# Shaping a minibinder for a hemerythrin-like protein

The target is a hemerythrin-like domain-containing protein from unclassified Candidatus Margulisiibacteriota; the sequence may represent just one domain.

Target sequence: MMDILQLIKRDHDLVKNALTELKSTTDNTLSKRQDLFETILTELSLHLSTEEDTLYQAFKGKAQVHELLLESLEEHYELESMLDNLSKMPVDQERWIPKLVVLIELLILHAGKEEIKVFQATRDLFNSEQLNEMGRQFELRKNERRTEIKKAA

The site is mostly helical, with nonpolar side chains lying beside acidic and other polar ones. A 70-residue binder with three helices meets it chiefly through helix 1.

Starting binder: RLEEMLFRARLNRLEILAQEIDATDDPDEAAELRRRFRKTYRNVRRYIPRNDVSDPEVFELLRRLRRYMR

Predicted starting complex, target first:
């Protein structure tokens, strides 16, 4: 069974790989580009919100991680804002791929910082059993939300 | 919000599919593109976010695109 840090790392790797594939699409593959973008839009948004409702929620009220929490939330806000902007643009607009490249760079920076600083702070605050329980909640909440999105679609 | 972002992305998908349908001379490609268009159009019509349900621009776009459902 994976703990919440392993699950977050897995999500980071999956989204980065999907974004790399999305970036490599061309004007000859616009339907593929659109399909990949809709998948990434769903999976990245679910990841960010589930992280906030599980790991980041556990950081609330702890002075030693307060600044780190606020910085992480601002990074999430910027990632969501970039996703929103891309969702409003035709994927064949000339600035679409350049804007996606900026999103990828922000995600790599955010994930890298999180996997070093946030993960270490988490291990300092919580034991293995707590991390395993947060992992169970992370999976449960993400799957519930995914099911809700599929019903609305 | 994710639902609104997906709705907007799918509207863009419909316009792309319509352009591809108009651009192709291959009947097999056109048939596949129309199948994908019909699936996406039904999904978009089935879910319109509350803020967009009476938006004249969304309604006019969907009305204009209905011709590709044939």
């Amino acid at each position: 069974m994976m703990d919440i840090l392993q699950l977050i790392k897995r999500d980071h790797d999956l989204v980065k790989n999907a974004l790399t594939e999305l970036k490599s699409t061309t004007d000859n593959t616009l339907s593929k580009r659109q399909d990949l973008f809709e998948t990434i839009l769903t999976e990245l948004s679910l990841h960010l919100s589930t992280e906030e409702d599980t790991l980041y929620q556990a950081f609330k009220g702890k002075a030693q991680v307060h600044e780190l929490l606020l910085e992480s939330l601002e990074e999430h806000y910027e990632l969501e804002s970039m996703l929103d902007n891309l969702s409003k643009m035709p994927v064949d607009q000339e600035r679409w791929i350049p804007k996606l490249v900026v999103l990828i760079e922000l995600l790599i920076l955010h994930a890298g910082k999180e996997e070093i600083k946030v993960f270490q702070a988490t291990r300092d605050l919580f034991n293995s059993e707590q991390l395993n329980e947060m992992g169970r909640q992370f999976e449960l909440r993400k799957n519930e939300r995914r099911t809700e999105i599929k019903k609305a679609a | 919000r994710l639902e609104e972002m997906l709705f907007r992305a799918r509207l863009n998908r419909l316009e792309i599919l319509a352009q591809e349908i108009d651009a192709t001379d291959d009947p097999d490609e056109a048939a596949e593109l129309r199948r994908r268009f019909r699936k996406t159009y039904r999904n978009v019509r089935r879910y319109i976010p509350r803020n967009d349900v009476s938006d004249p621009e969304v309604f006019e776009l969907l009305r204009r695109l209905r011709r590709y459902m044939r």

Every structure and binding effect here is a model prediction, and none is an experimental finding. Each variant mutates the working design, meaning the best binder so far, and is compared with it.

## The middle of helix 1

Binder Leu6 rests against target Glu38 and Leu41, while binder Arg13 lies along target Gln34 and forms salt bridges with Asp35 and Glu38. What happens with Leu6Phe and Arg13Lys together?

Prediction: The effect is strongly negative. The model cannot place the binder reliably, so contacts offer no explanation, and neither mutation can be singled out.

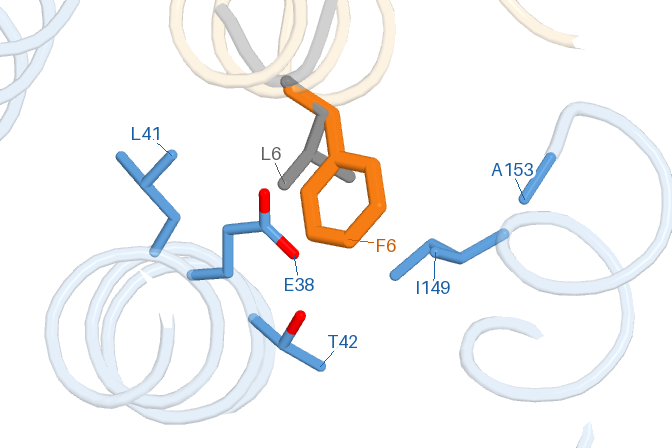
Leu6Phe near target Glu38, Leu41 and Thr42, with the old side chain gray, the new one orange and target residues blue. Each close-up shows one of several predicted models, with close polar atoms joined by dashes; a bond that most other predictions lack is treated as absent in the text.

Binder Ile16 only grazes target Leu30, Gln34 and Val91. Does its isomer, introduced by Ile16Leu, behave differently?

Prediction: The variant scores above the start and becomes the working design. Leu16 settles against target Leu30, probably because branching farther from the backbone puts its methyl groups within reach.

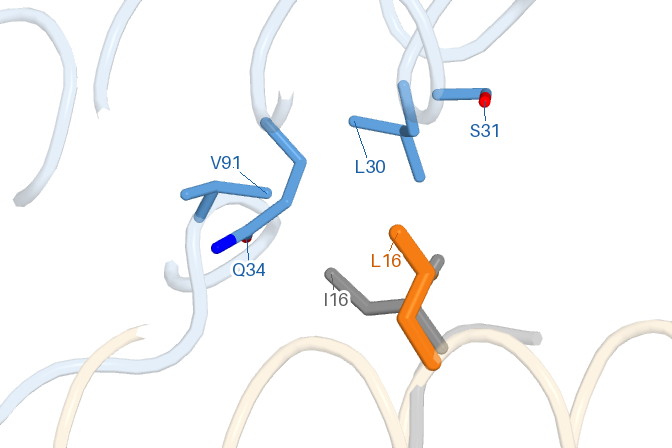
Ile16Leu with target Leu30, Ser31, Gln34 and Val91.

Binder Arg13 spans target Gln34, Asp35 and Glu38. How does Arg13Val fare alone?

Prediction: It is far less likely to bind, by the model, and no dependable pose emerges. Valine is short and cannot hydrogen-bond through its side chain, which plausibly makes it a poor partner for this polar patch.

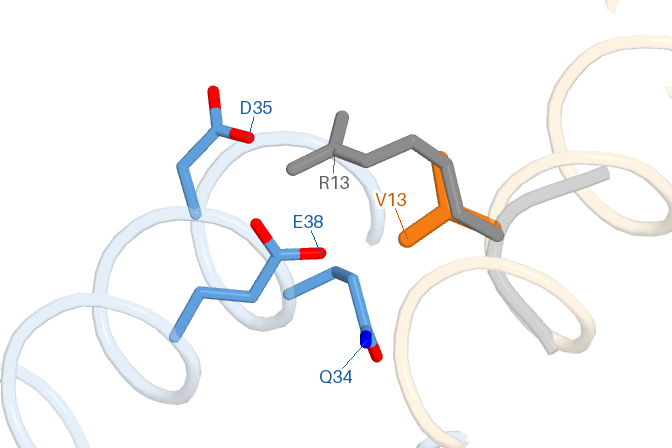
Arg13Val beside target Gln34, Asp35 and Glu38.

Binder Leu6 leans on target Leu41, close to acidic Glu38. What does Leu6Lys do there?

Prediction: The mutation is computed to be unfavorable. Lys6 hydrogen-bonds to target Thr42 and touches Ile149, but leaves Leu41, and binder Tyr47 loses its contacts. The snug leucine pairing seems worth more than the new bond.

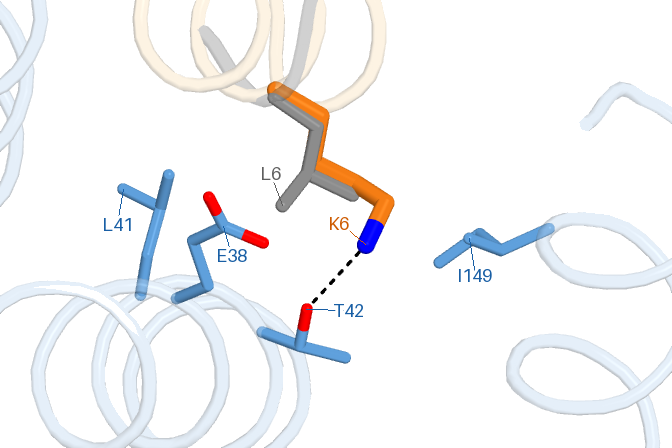
Leu6Lys among target Glu38, Leu41, Thr42 and Ile149.

Binder Arg13 pairs with both target Asp35 and Glu38, and binder Tyr47 covers target Ala152 and Ala153. What follows from Arg13Gln with Tyr47Phe?

Prediction: The pair scores below the working design. Gln13 stays against target Gln34 and hydrogen-bonds to Asp35, but both salt bridges go, and Phe47 finds no lasting contact. Either loss could matter, even though binder Arg36 gains a bridge to target Asp35.

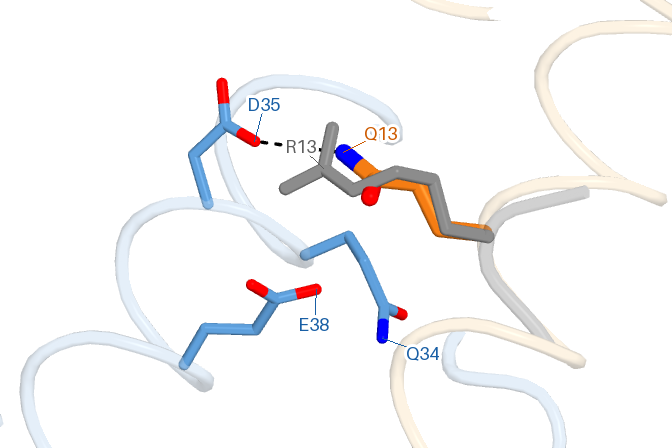
Arg13Gln with target Gln34, Asp35 and Glu38.

## Helix 2 and the flanks of the site

Binder Pro49, in helix 2, has no stable contact with the target. Does Pro49Ala matter?

Prediction: The effect is positive, and Ala49 is carried forward. It makes no steady contact either, but binder Arg8 and Ala9 now engage target Ser87, while binder Tyr47 lets go. Alanine suits a helix better than proline, so the benefit may come indirectly through the binder's shape.

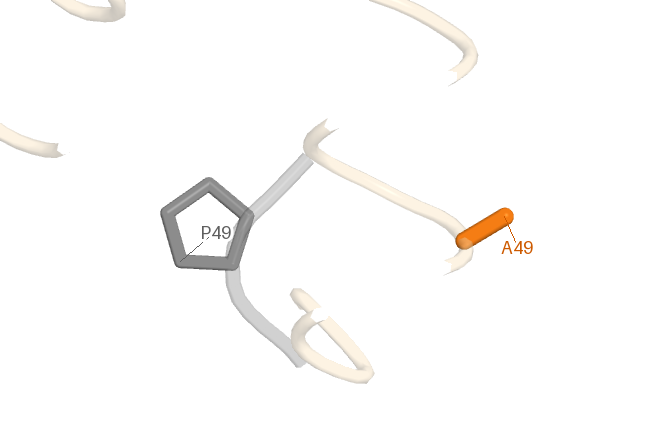
Pro49Ala, with the old binder laid onto the new pose and no target residue near enough to draw.

Binder Leu2 nestles among target Leu41, Thr42, Ser45, Leu46 and Ile149. Binder Arg10, Glu20 and Arg36 make polar links to target Glu38, Ser31 and Asp35, respectively. What if Leu2Ala, Arg10Ile, Glu20Phe and Arg36Leu arrive together?

Prediction: This variant scores far below the working design. The binder adopts a different pose, with Phe20 and Leu36 on another surface around target Leu73. Shrinking a well-packed leucine while adding nonpolar groups elsewhere may encourage the move.

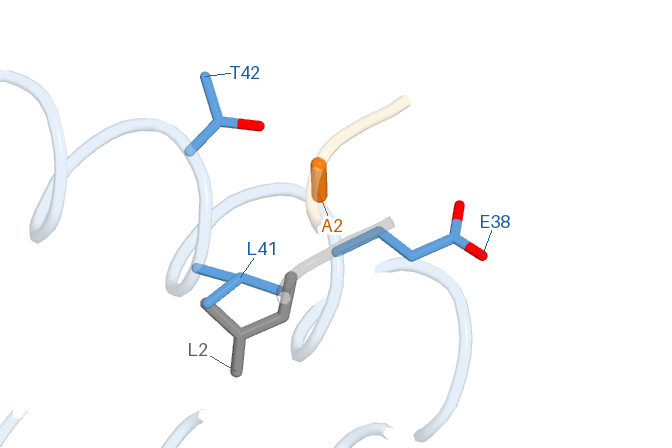
Leu2Ala with target Glu38, Leu41 and Thr42, the old binder laid onto the new pose.

Binder Glu3 touches target Ile149, and binder Leu16 sits on target Leu30. How do Glu3Ile and Leu16Thr combine?

Prediction: The model rates binding as less likely. Ile3 adds target Ala152 and Thr16 still meets Leu30, but binder Ala9 loses its backbone bond to target Ser87, and binder Arg8 comes near the similarly charged target Lys88. Threonine may also cover Leu30 less well, although the two mutations are not separated.

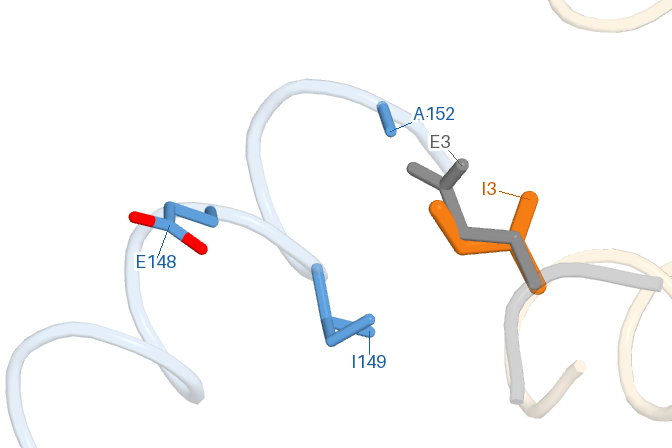
Glu3Ile near target Glu148, Ile149 and Ala152.

Binder Arg8 lies against target Ser87 and Lys88, whereas Phe59, in helix 3, has no regular target partner. What comes of Arg8His with Phe59Leu?

Prediction: The pair is computed to be favorable and joins the working design. His8 keeps the contact with target Lys88, and Leu59 remains outside the interface. A mostly neutral histidine may ease repulsion from the lysine, but Leu59 could contribute through the fold.

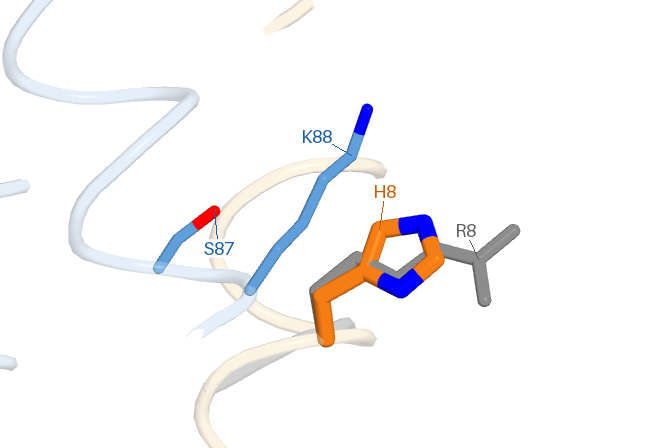
Arg8His beside target Ser87 and Lys88.

Binder Arg10 forms a salt bridge with target Glu38. What is the effect of Arg10Ser?

Prediction: The score is essentially unchanged, and Arg10 stays. Ser10 hardly reaches target Glu38, and binder Ala9 slips off target Phe37. The bridge appears dispensable, perhaps because binder Arg13 already pairs with that acid.

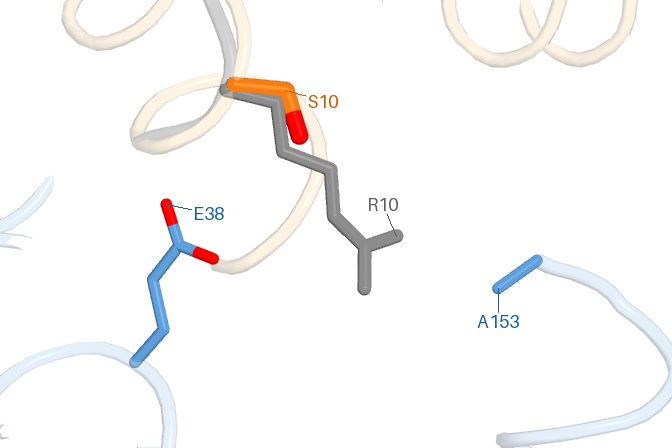
Arg10Ser with target Glu38 and Ala153.

Binder Arg13 still bridges the two acids. On helix 2, Asn43 brushes target Ala153, while Arg46 and Arg50 hydrogen-bond to the backbones of target Ala153 and Ala152. How does the combination of Arg13Lys, Asn43Phe, Arg46Met and Arg50Tyr do?

Prediction: The net effect is negative. Lys13 preserves arginine's contacts and Phe43 covers both target alanines, but Met46 and Tyr50 give up the backbone bonds. The end of the target chain may prefer hydrogen-bond donors like arginine, though no mutation is isolated.

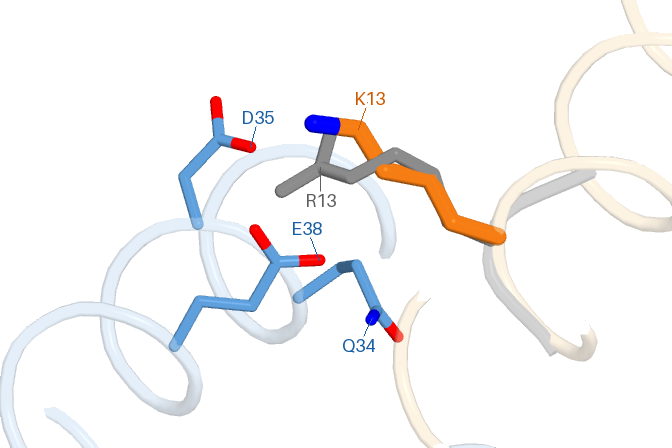
Arg13Lys facing target Gln34, Asp35 and Glu38.

## Around target Phe37 and Leu41

Binder Ala9 sits against target Phe37 and Glu38, with backbone hydrogen bonds to Gln34 and Ser87. How does the site respond to Ala9Leu?

Prediction: The variant scores below the working design. Leu9 retains the packing and the Ser87 bond but loses the bond to target Gln34, and binder Asn12 parts from target Pro90. The helix probably lies too close here to accommodate extra bulk comfortably.

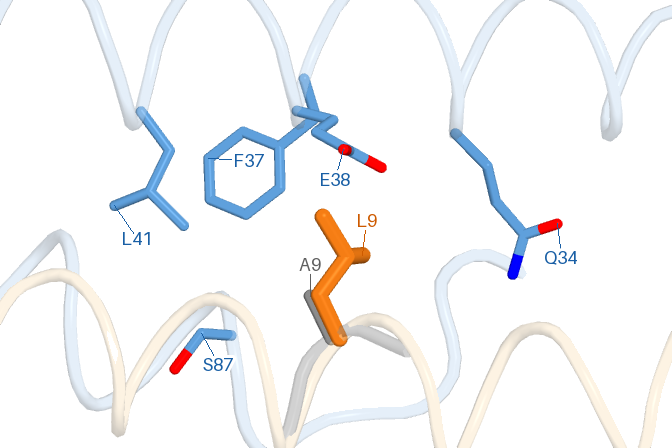
Ala9Leu among target Gln34, Phe37, Glu38, Leu41 and Ser87.

Binder Arg1 forms a salt bridge with target Glu80, and Leu2 occupies the pocket between target Leu41 and Ile149. What about Arg1Gln with Leu2Ile?

Prediction: The effect is about neutral, and the pair is not adopted. Gln1 loses the bridge, and Ile2 keeps target Ser45, Leu46 and Ile149 while releasing Leu41 and Thr42. New contacts from binder Leu6 and Ala9 may compensate.

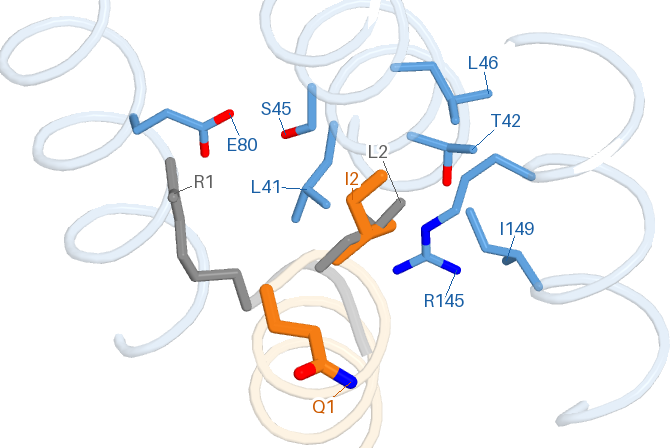
Leu2Ile and Arg1Gln with target Leu41, Thr42, Ser45, Leu46, Glu80, Arg145 and Ile149.

Binder Leu2 is again the subject, in that same pocket. What does Leu2Tyr bring?

Prediction: It is computed to be strongly unfavorable. Tyr2 touches only target Ser45 and Ile149, and binder Glu3, Arg10 and Asn12 each lose a contact. The ring is probably too large for the pocket and disturbs the seating of the helix.

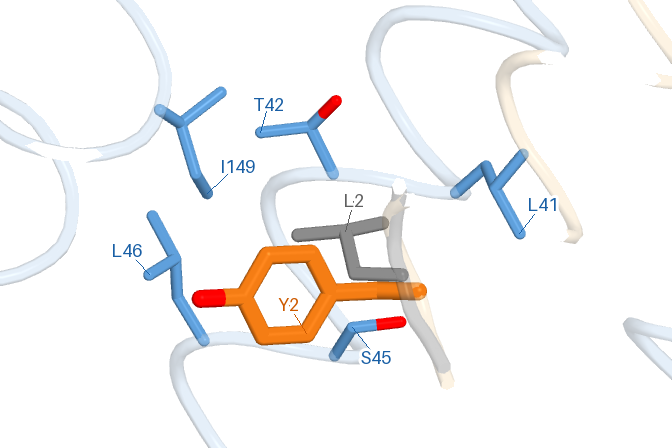
Leu2Tyr against target Leu41, Thr42, Ser45, Leu46 and Ile149.

## The acidic patch and the edges of the site

Binder Glu3 touches target Ile149, binder Arg10 and Arg13 share target Glu38, and binder Gln19 skims target Asp92. Arg13 also meets target Gln34 and Asp35. Where do Glu3Arg, Arg10Gly, Arg13His and Gln19Arg lead?

Prediction: This variant is more likely to bind, by the model, and all four mutations are kept. Arg3 extends to target Ala152, and Arg19 forms a salt bridge with target Asp92. His13 rests on target Gln34 and hydrogen-bonds to Glu38, which Gly10 scarcely reaches. These gains may outweigh the lost bridges, but the credit belongs to the group.

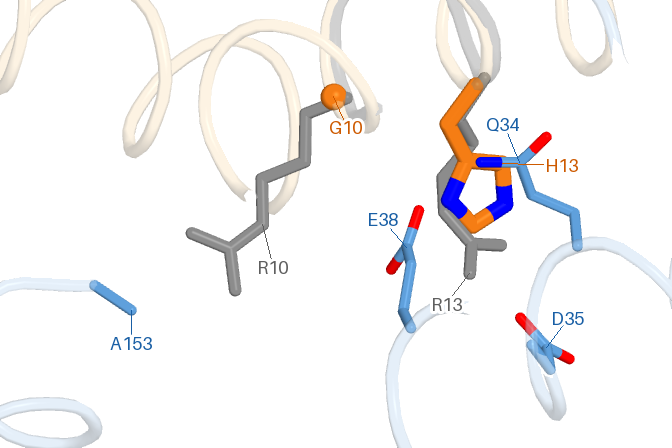
Arg13His and Arg10Gly with target Gln34, Asp35, Glu38 and Ala153.

Binder Arg3 lies on target Ile149 and Ala152, and binder Met5 on target Leu41, Leu83 and Asp84. His13 bonds to target Glu38, and Arg46 to the target's terminal backbone. What happens with four aromatic substitutions, Arg3Tyr, Met5Phe, His13Tyr and Arg46Phe?

Prediction: The effect is large and negative. Tyr3 and Phe5 keep the same partners, but Tyr13 and Phe46 lose their hydrogen bonds. Binder Asn12 and Glu20 also lose bonds, to target Met89 and Ser31. The rings seem to add bulk at the expense of the polar network.

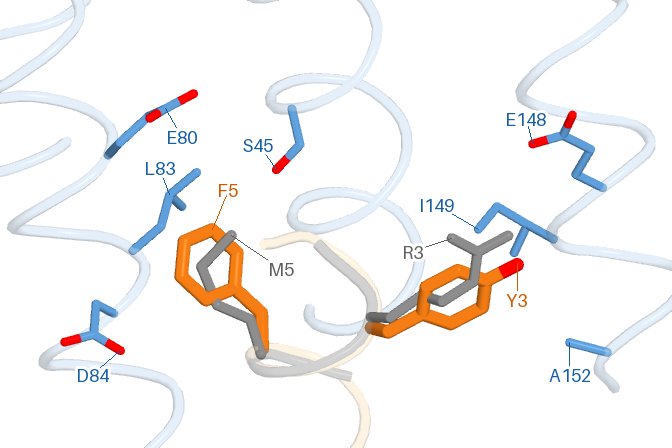
Met5Phe and Arg3Tyr near target Ser45, Leu83, Asp84, Ile149 and Ala152.

Binder His13 engages target Gln34 and Glu38, and Leu16 rests on target Leu30 and Gln34. How do His13Ser and Leu16Gly fare?

Prediction: Together they score far below the working design. Ser13 retains only target Gln34, Gly16 holds nothing steadily, and binder Asn12 and Glu20 lose contacts. Shortening both side chains probably loosens this stretch, and glycine may also weaken the helix.

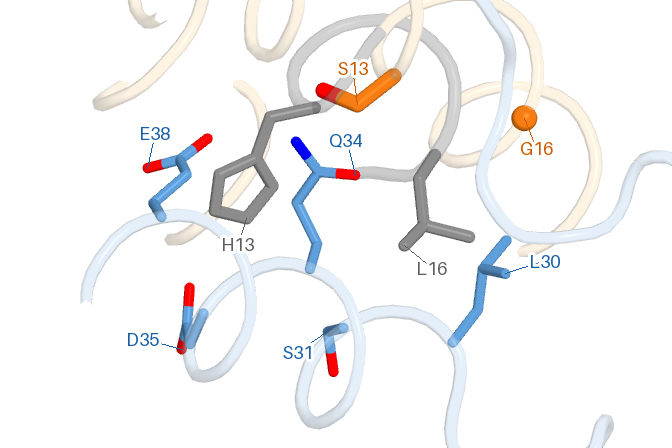
His13Ser and Leu16Gly with target Leu30, Ser31, Gln34, Asp35 and Glu38.

Binder Leu16 covers target Leu30 and Gln34. What does Leu16Glu do by itself?

Prediction: Binding is much less likely, by the model, which finds no trustworthy pose. A plausible reason is that a carboxylate suits neither nonpolar target Leu30 nor nearby acidic Asp92.

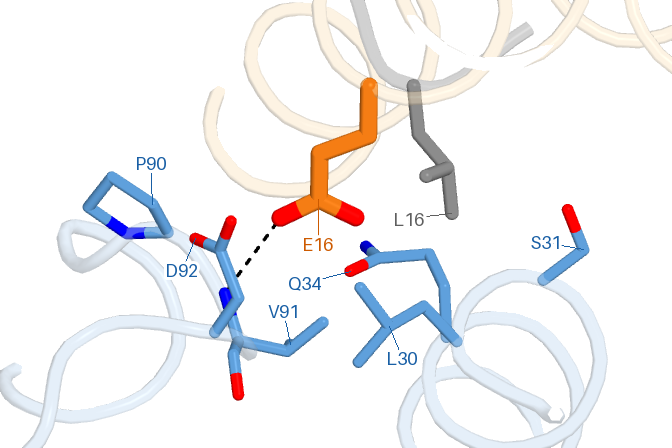
Leu16Glu near target Leu30, Gln34, Val91 and Asp92.

## The whole interface

The best design carries Glu3Arg, Arg8His, Arg10Gly, Arg13His, Ile16Leu, Gln19Arg, Pro49Ala and Phe59Leu. It scores far above the start, and its predicted interface is confident.

Final binder: RLREMLFHAGLNHLELLAREIDATDDPDEAAELRRRFRKTYRNVRRYIARNDVSDPEVLELLRRLRRYMR

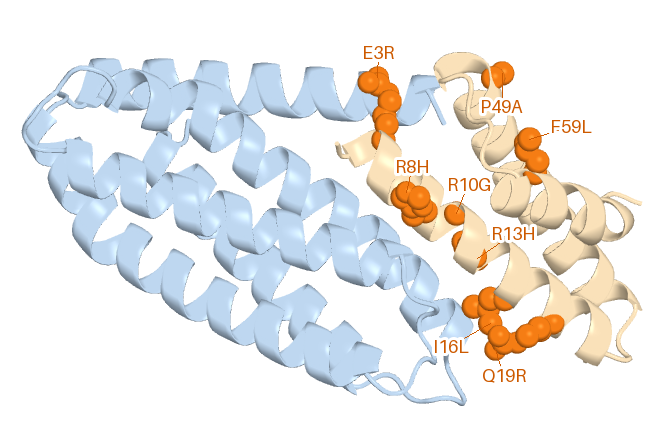
The final complex, with the target pale blue, the binder pale orange and side chains that differ from the start as orange spheres.

What does this target want? The predictions favor medium-sized nonpolar side chains along binder helix 1: leucine or perhaps isoleucine at 2, leucine at 6 against target Leu41, and leucine at 16 against target Leu30. Met5 completes the patch around target Leu41, and position 9 does better with alanine than leucine.

Between these anchors, the predictions favor histidine or arginine at binder position 13, able to bond with target Glu38, while position 10 can do without its salt bridge. The best design also pairs binder Asn12 with the backbone of target Ser87 and Met89, Arg19 with target Asp92, and Arg46 and Arg50 with the target's terminal backbone, though none is tested alone. Away from the interface, alanine is preferred to proline at 49.

The predictions argue against tyrosine at binder position 2, lysine at 6, valine at 13 and glutamate at 16, and against trading several polar links for nonpolar bulk.